User: The target is the Fe-S cluster assembly protein HesB: MMQQLKSKIFLRDEAKAWLNRHNGGSEVIRVVPSYAPVGHQCYELYTAYDQTGENLGRVLFDSDGYWIYDGDDLNVIEQEQVAKFIINYVEVL

The starting minibinder is: LKKYKETIKIYGVDDLEGKKILEIIKKEVEKFKKDLEKVKSEEEYEEVHKKLFKIRRKLGPNIFLGLGKNSVTAMFRPKNNPDARLEVTLRRQ

Predicted structure:
């Protein structure tokens, strides 16, 4: 279960995720590791526009792997999609 | 007068279980709405996040929480039914 994944860093570098949106469409978003207190993780979320994109909020993880969403732009299903992408991320070697 | 729109969506959750879980979730969501309304600084906002993680741990792995400057969201996922969920959103208008 996800709360048993403590100590694991999910993403070390930016990654792109496919997100199914509430309007029926889908889009690619950028998931960007950012500063977090020791033992926690923070991933900022952006639309995948050309240069900067729009900030969609962030997903925070505590030391036990519980996550919360900080933002106003994603509904709960979209939040879950992003969190699962992060938790299940497999780096290509 | 409160200027929040409440949205509740229930998919595949048993009526009795859904009513019980909804009561718990709505109580917690209302508390965080009140906390959010009192925030005046980034430090106070960070304290709300710490409180959110504490409640997230207390409620267990089947309840998910999100919080933004203008919204509070929650979702319940019953065990053993991946298509079932209960969603609650309070969004500032």
């Amino acid at each position: 279960m996800m709360q048993q994944l403590k100590s694991k860093i999910f993403l070390r570098d930016e990654a792109k995720a496919w997100l199914n949106r509430h309007n029926g469409g889908s889009e690619v978003i950028r998931v960007v590791p950012s500063y977090a207190p020791v033992g926690h993780q923070c991933y900022e979320l952006y639309t995948a526009y050309d240069q900067t994109g729009e900030n969609l909020g962030r997903v925070l993880f505590d030391s036990d792997g519980y996550w919360i969403y900080d933002g106003d732009d994603l509904n709960v299903i979209e939040q879950e999609q992003v969190a699962k992408f992060i938790i299940n991320y497999v780096e290509v070697l | 007068l409160k200027k929040y729109k409440e949205t509740i969506k229930i998919y595949g959750v048993d009526d009795l279980e859904g009513k019980k879980i909804l009561e718990i979730i709505k109580k917690e969501v209302e508390k965080f709405k009140k906390d959010l309304e009192k925030v005046k600084s980034e430090e106070e906002y960070e304290e709300v996040h710490k409180k959110l993680f504490k409640i997230r741990r207390k409620l267990g792995p089947n309840i998910f929480l999100g919080l933004g400057k203008n919204s509070v969201t929650a979702m319940f996922r019953p065990k053993n039914n991946p298509d079932a969920r209960l969603e609650v959103t309070l969004r500032r208008q």

Every structure and binding outcome here comes from computation, not from experiment. What does the binder mutation R56Q do?

Expert: Its predicted effect is positive, and it becomes the best design so far. In binder helix 2, both arginine and glutamine rest against the target's Y66. Elsewhere, binder F64 gains contact with target M1 and Q3, while binder H49 loses contact with target D70. A shorter, neutral side chain may let the helix settle differently, though the contacts show no clear cause.

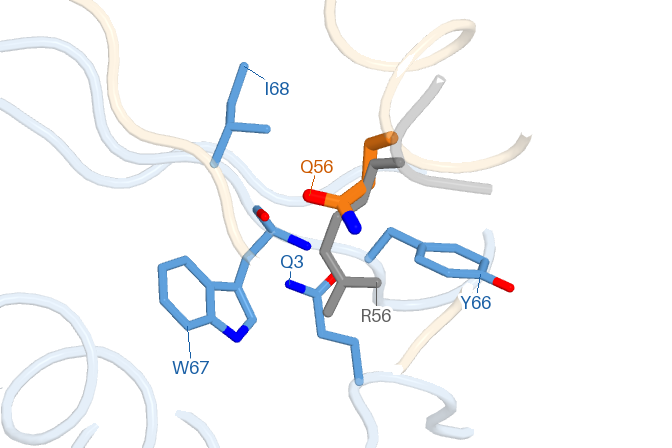
R56Q beside target Q3, Y66, W67 and I68, with the old side chain gray, the new one orange and target residues blue. Throughout, dashed lines are the polar contacts of just the one model drawn; the description keeps to bonds found in a majority of the models.

User: Keeping Q56, what about Y45F, A74K, R85Y and R91Y together?

Expert: The calculation strongly disfavors this variant. No reliable complex is modelled, so only the old contacts offer clues. Y45F removes the helix 2 hydroxyl that hydrogen-bonds to target D70. On the binder's strands, A74 grazes target V76, R85 lies against target I77, and R91 bonds to the backbone of target D72. The blame cannot be assigned among these mutations.

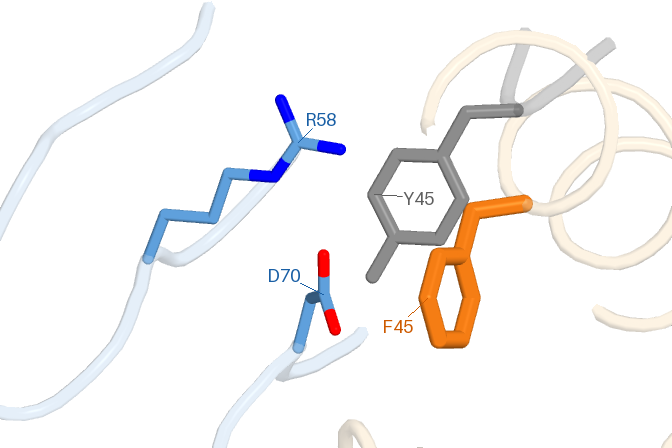
Y45F with target R58 and D70.

User: How about L52F, Q56Y, P61L and S71R?

Expert: This set underperforms badly in silico, with no dependable placement on the target. Binder L52 and Q56 had met target I68 and Y66, loop residue P61 had a backbone bond to target Q3, and S71 in strand 3 had hydrogen-bonded to target D72. Every replacement is larger, so crowding is plausible.

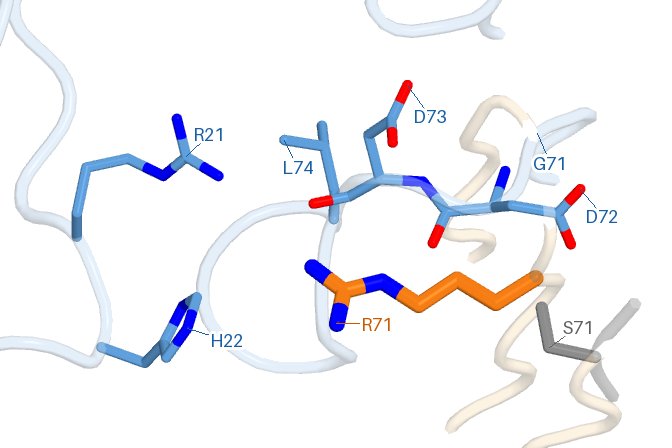
S71R, overlaid on the earlier pose, near target R21, H22, G71 and D72.

User: What happens with R77V?

Expert: The variant is far less likely to bind, by the model. R77 in binder strand 3 forms a salt bridge with target E80, which valine only brushes. The backbone bond between binder G68 and target G71 also disappears, as do binder F64's contacts with target M1 and Q3. A short hydrocarbon probably leaves the acid without a polar partner.

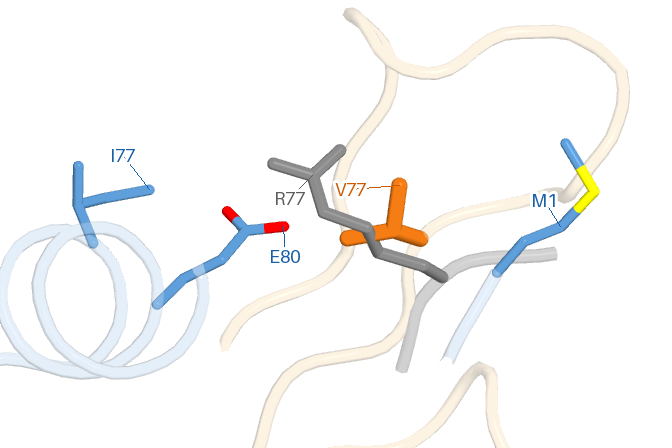
R77V with target M1, I77 and E80.

User: And T73V, on the same strand?

Expert: The predicted effect is strongly negative. Threonine sits against target V76 and hydrogen-bonds to target Q79. Valine has a similar shape but no hydroxyl, and hardly reaches either. Binder L65 also loses its backbone bond to target Y69, suggesting that the hydroxyl helps hold the wider interface in position.

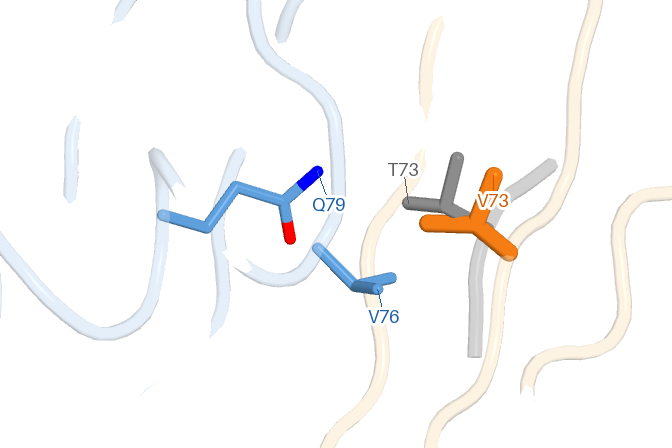
T73V with target V76 and Q79.

User: What does R85M do by itself?

Expert: It is heavily disfavored by the calculation. R85 in binder strand 4 leans on target I77, and with methionine no trustworthy complex emerges. Methionine would seem a reasonable neighbor for isoleucine, so that contact does not explain the result. Arginine's charge or reach may matter.

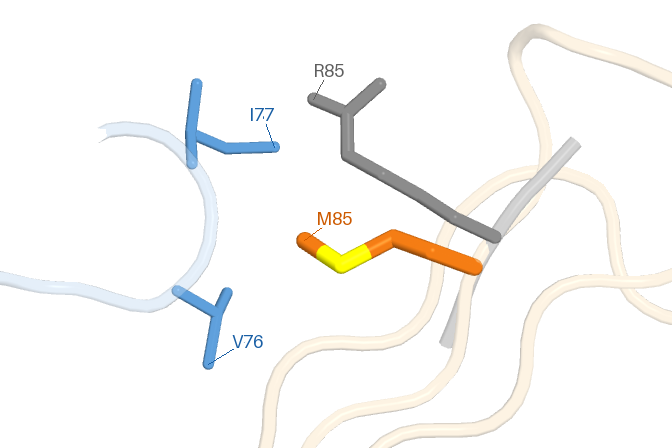
R85M, overlaid on the earlier pose, with target V76 and I77.

User: How does E46M fare?

Expert: The predicted effect is neutral, and the mutation is not kept. In the best design so far, E46 in helix 2 touches target P37, whereas methionine just skims target R58. Binder E42 gains a salt bridge to that arginine, which may offset whatever is lost.

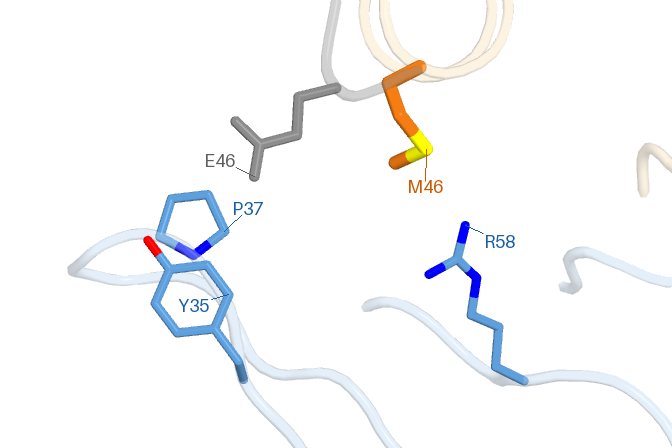
E46M with target Y35, P37 and R58.

User: What about combining Y45F, L52V, F53I and L67F?

Expert: By the model, binding becomes much less likely, and the bound arrangement is uncertain. Binder Y45 loses its hydroxyl for target D70. Shorter, branched residues replace L52, which meets target I68, and F53, which covers target L60, F61, D62, Y66, W67 and I68. L67F adds bulk where binder strand 2 pairs with target Y69 and G71. Poorer hydrophobic coverage could contribute, but no mutation is isolated.

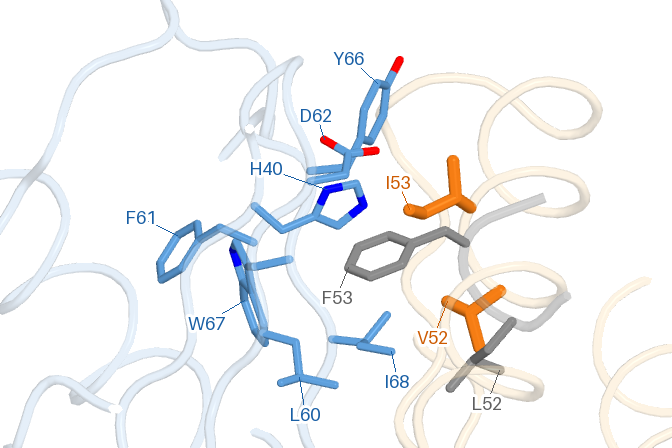
F53I and L52V, overlaid on the earlier pose, near target L60, F61, W67 and I68.

User: And L65I?

Expert: It underperforms severely in silico, yielding no credible complex. L65 in binder strand 2 makes a backbone hydrogen bond with target Y69. Isoleucine has the same backbone groups and generally suits strands, so the contacts leave this unexplained. Branching closer to the backbone might disturb the local fit.

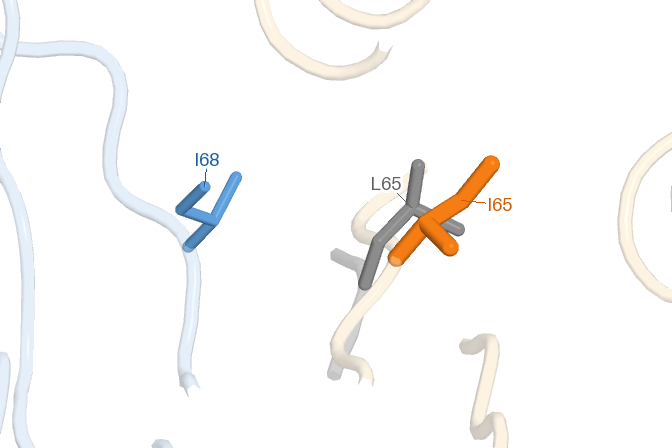
L65I with target I68.

User: What does R77H give?

Expert: It performs about as well in silico as the best design so far, so R77 stays. Histidine replaces the salt bridge to target E80 with a hydrogen bond. Binder F64 loses target M1 and Q3 here too, so that loss alone is unlikely to explain the valine result. Together, the variants suggest that position 77 needs a polar partner for the acid, not necessarily a charged one.

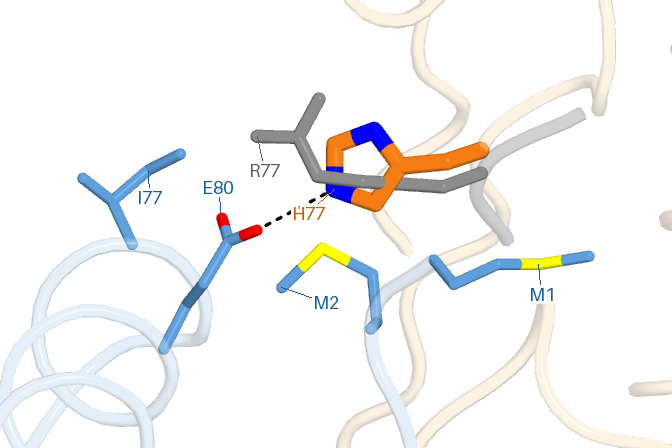
R77H with target M1, M2, I77 and E80.

User: What about E42Y?

Expert: The calculation has no real preference, and E42 is retained. This helix 2 glutamate makes only glancing contact with target R58, while tyrosine hydrogen-bonds to it. However, binder G68 loses its backbone bond to target G71, so the changes may cancel.

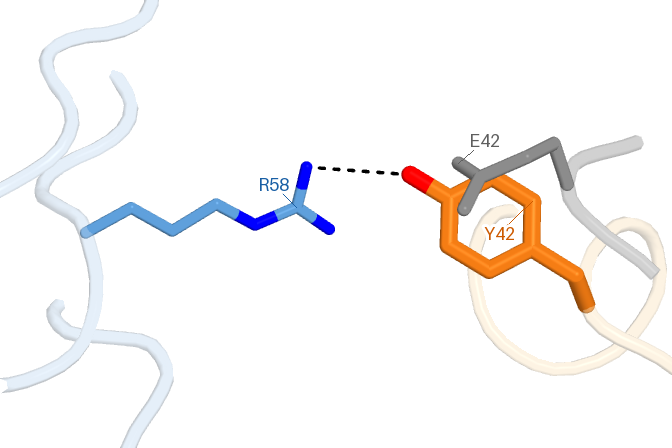
E42Y with target R58.

User: How does E87D compare?

Expert: It is about equally likely to bind, by the model, and is not carried forward. E87 in binder strand 4 lies against target V76 and I77. The shorter aspartate keeps the charge and the V76 contact, suggesting that reaching I77 from here is dispensable.

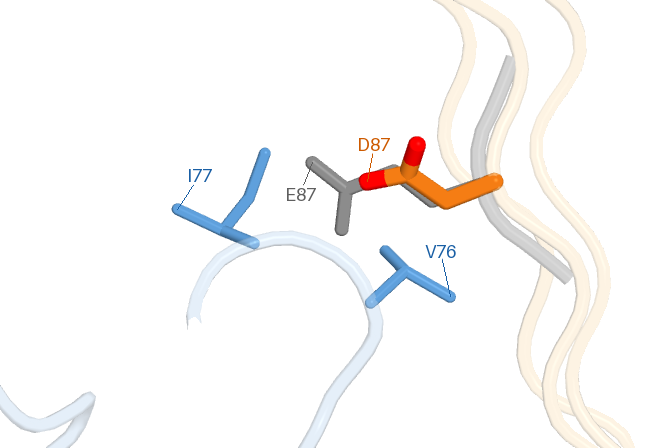
E87D with target V76 and I77.

User: What happens with E23K, F53M, F64M and L67I together?

Expert: This variant is favored by the calculation and becomes the best design so far. Binder M53 covers the same target residues as phenylalanine did. M64 in strand 2 keeps target W67 and exchanges target M1 and Q3 for E80. Binder I67 preserves the backbone bonds to target Y69 and G71, and K23 in helix 1 has no lasting contact with the target. Binder H49 also gains a hydrogen bond to target D70, and binder R57 nestles against target D62. Flexible methionines may fit this surface more comfortably, but the credit belongs to the set.

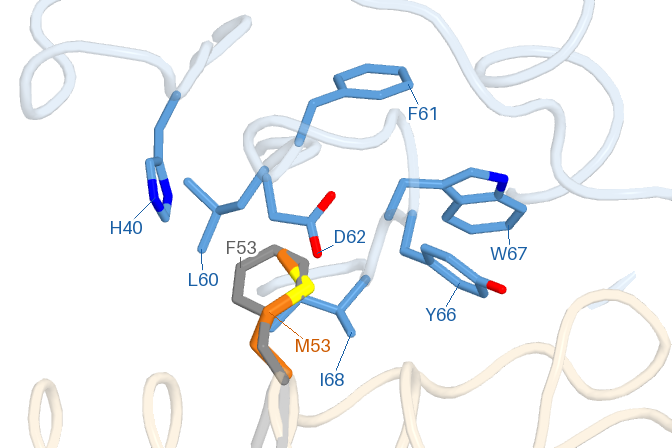
F53M near target L60, F61, D62, Y66, W67 and I68.

User: With those carried forward, what does E87S do?

Expert: It has a large negative predicted effect. Binder E87 had been touching target V76, and with serine the model cannot place the binder reliably. Since aspartate was tolerated, albeit in an earlier design, the position may need a negative charge or more bulk than serine offers.

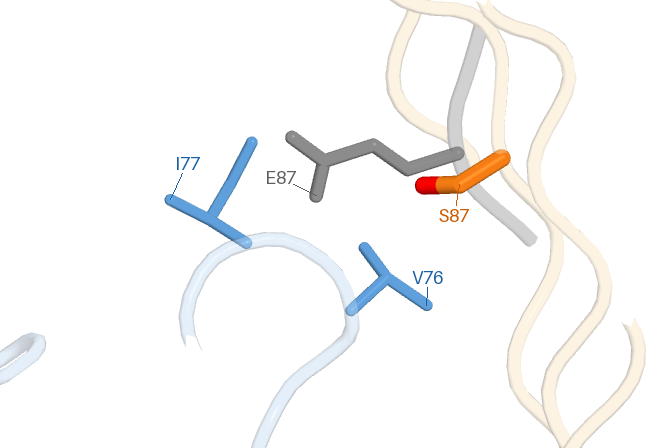
E87S, overlaid on the earlier pose, with target V76 and I77.

User: And H49L?

Expert: It outperforms the best design so far in silico and takes its place. In helix 2, histidine contacts target L60 and I68 and hydrogen-bonds to target D70. Leucine gives up that bond and I68, stays against L60 and D70, and reaches target V38, as does binder K50. Binder M53 loses target Y66 and W67. A nonpolar side chain beside the target's V38 and L60 seems to outweigh those losses.

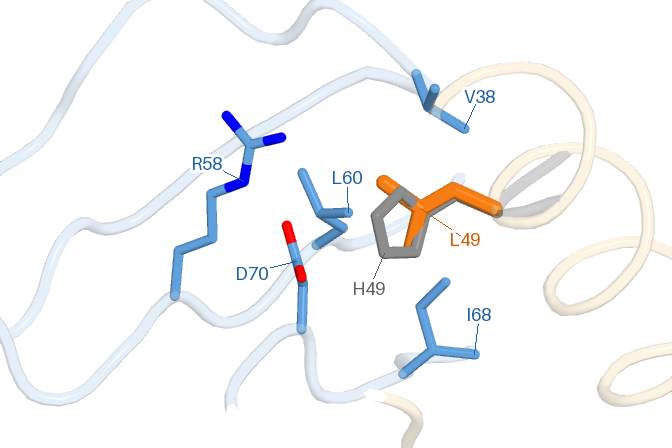
H49L with target V38, R58, L60, I68 and D70.

User: Keeping L49, what about G60S?

Expert: The calculation disfavors it by a wide margin, so G60 stays. This loop glycine lightly brushes target Y66, while serine makes no consistent contact. Binder Q56 loses target Y66, binder T73 loses target V76, and the backbone bond from binder L65 to target Y69 breaks, although new contacts form with target P37 and V38. Glycine may permit a loop shape that keeps the helix and strands seated together.

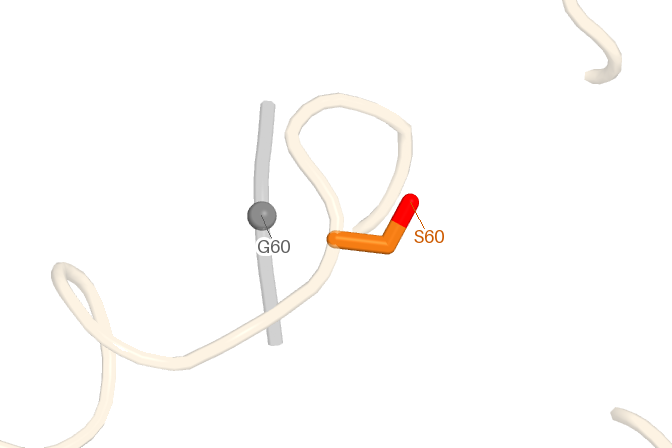
G60S, with the old binder overlaid on the new pose and no target residue close enough to draw.

User: Which design comes out best overall?

Expert: The one carrying E23K, H49L, F53M, R56Q, F64M and L67I. By the model, it is far more likely to bind than the start, and its interface is predicted with confidence.

Its sequence is: LKKYKETIKIYGVDDLEGKKILKIIKKEVEKFKKDLEKVKSEEEYEEVLKKLMKIQRKLGPNIMLGIGKNSVTAMFRPKNNPDARLEVTLRRQ

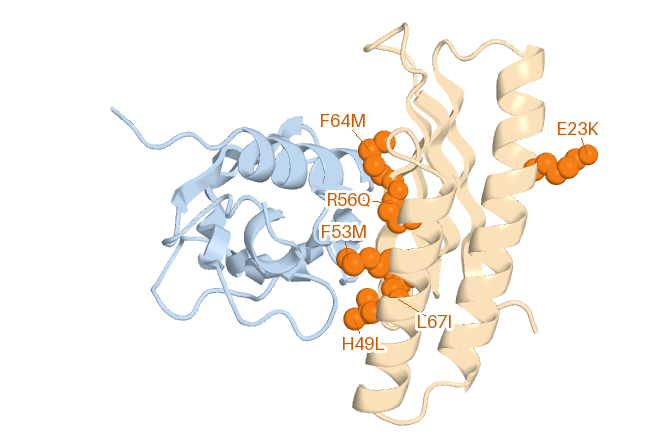
The final complex, with the target pale blue, the binder pale orange and side chains that differ from the start as orange spheres.

User: What does this target want from a binder?

Expert: The predictions favor a strand, at binder positions 65, 67 and 68, that pairs its backbone with target Y69 and G71, followed by hydrogen bonds to target D72. Beside it, they favor nonpolar helix residues, binder L49, L52 and M53, over target V38, L60, F61 and I68, with binder M64 against target W67. Polar groups border this patch: binder Y45 bonds to target D70, binder R57 pairs with target D62 and D64, and glutamine is preferred to arginine at binder position 56, beside target Y66.

Facing the target's helix, the predictions favor a hydroxyl at binder position 73 for target Q79, arginine or histidine at 77 for target E80, arginine at 85 against target I77, and an acidic residue at 87 by target V76. Binder positions 42 and 46 appear more tolerant.

The calculations argue against valine at binder position 73 or 77, methionine at 85 and serine at 87. They also favor keeping binder G60 and L65, where even small substitutions sharply reduce predicted binding.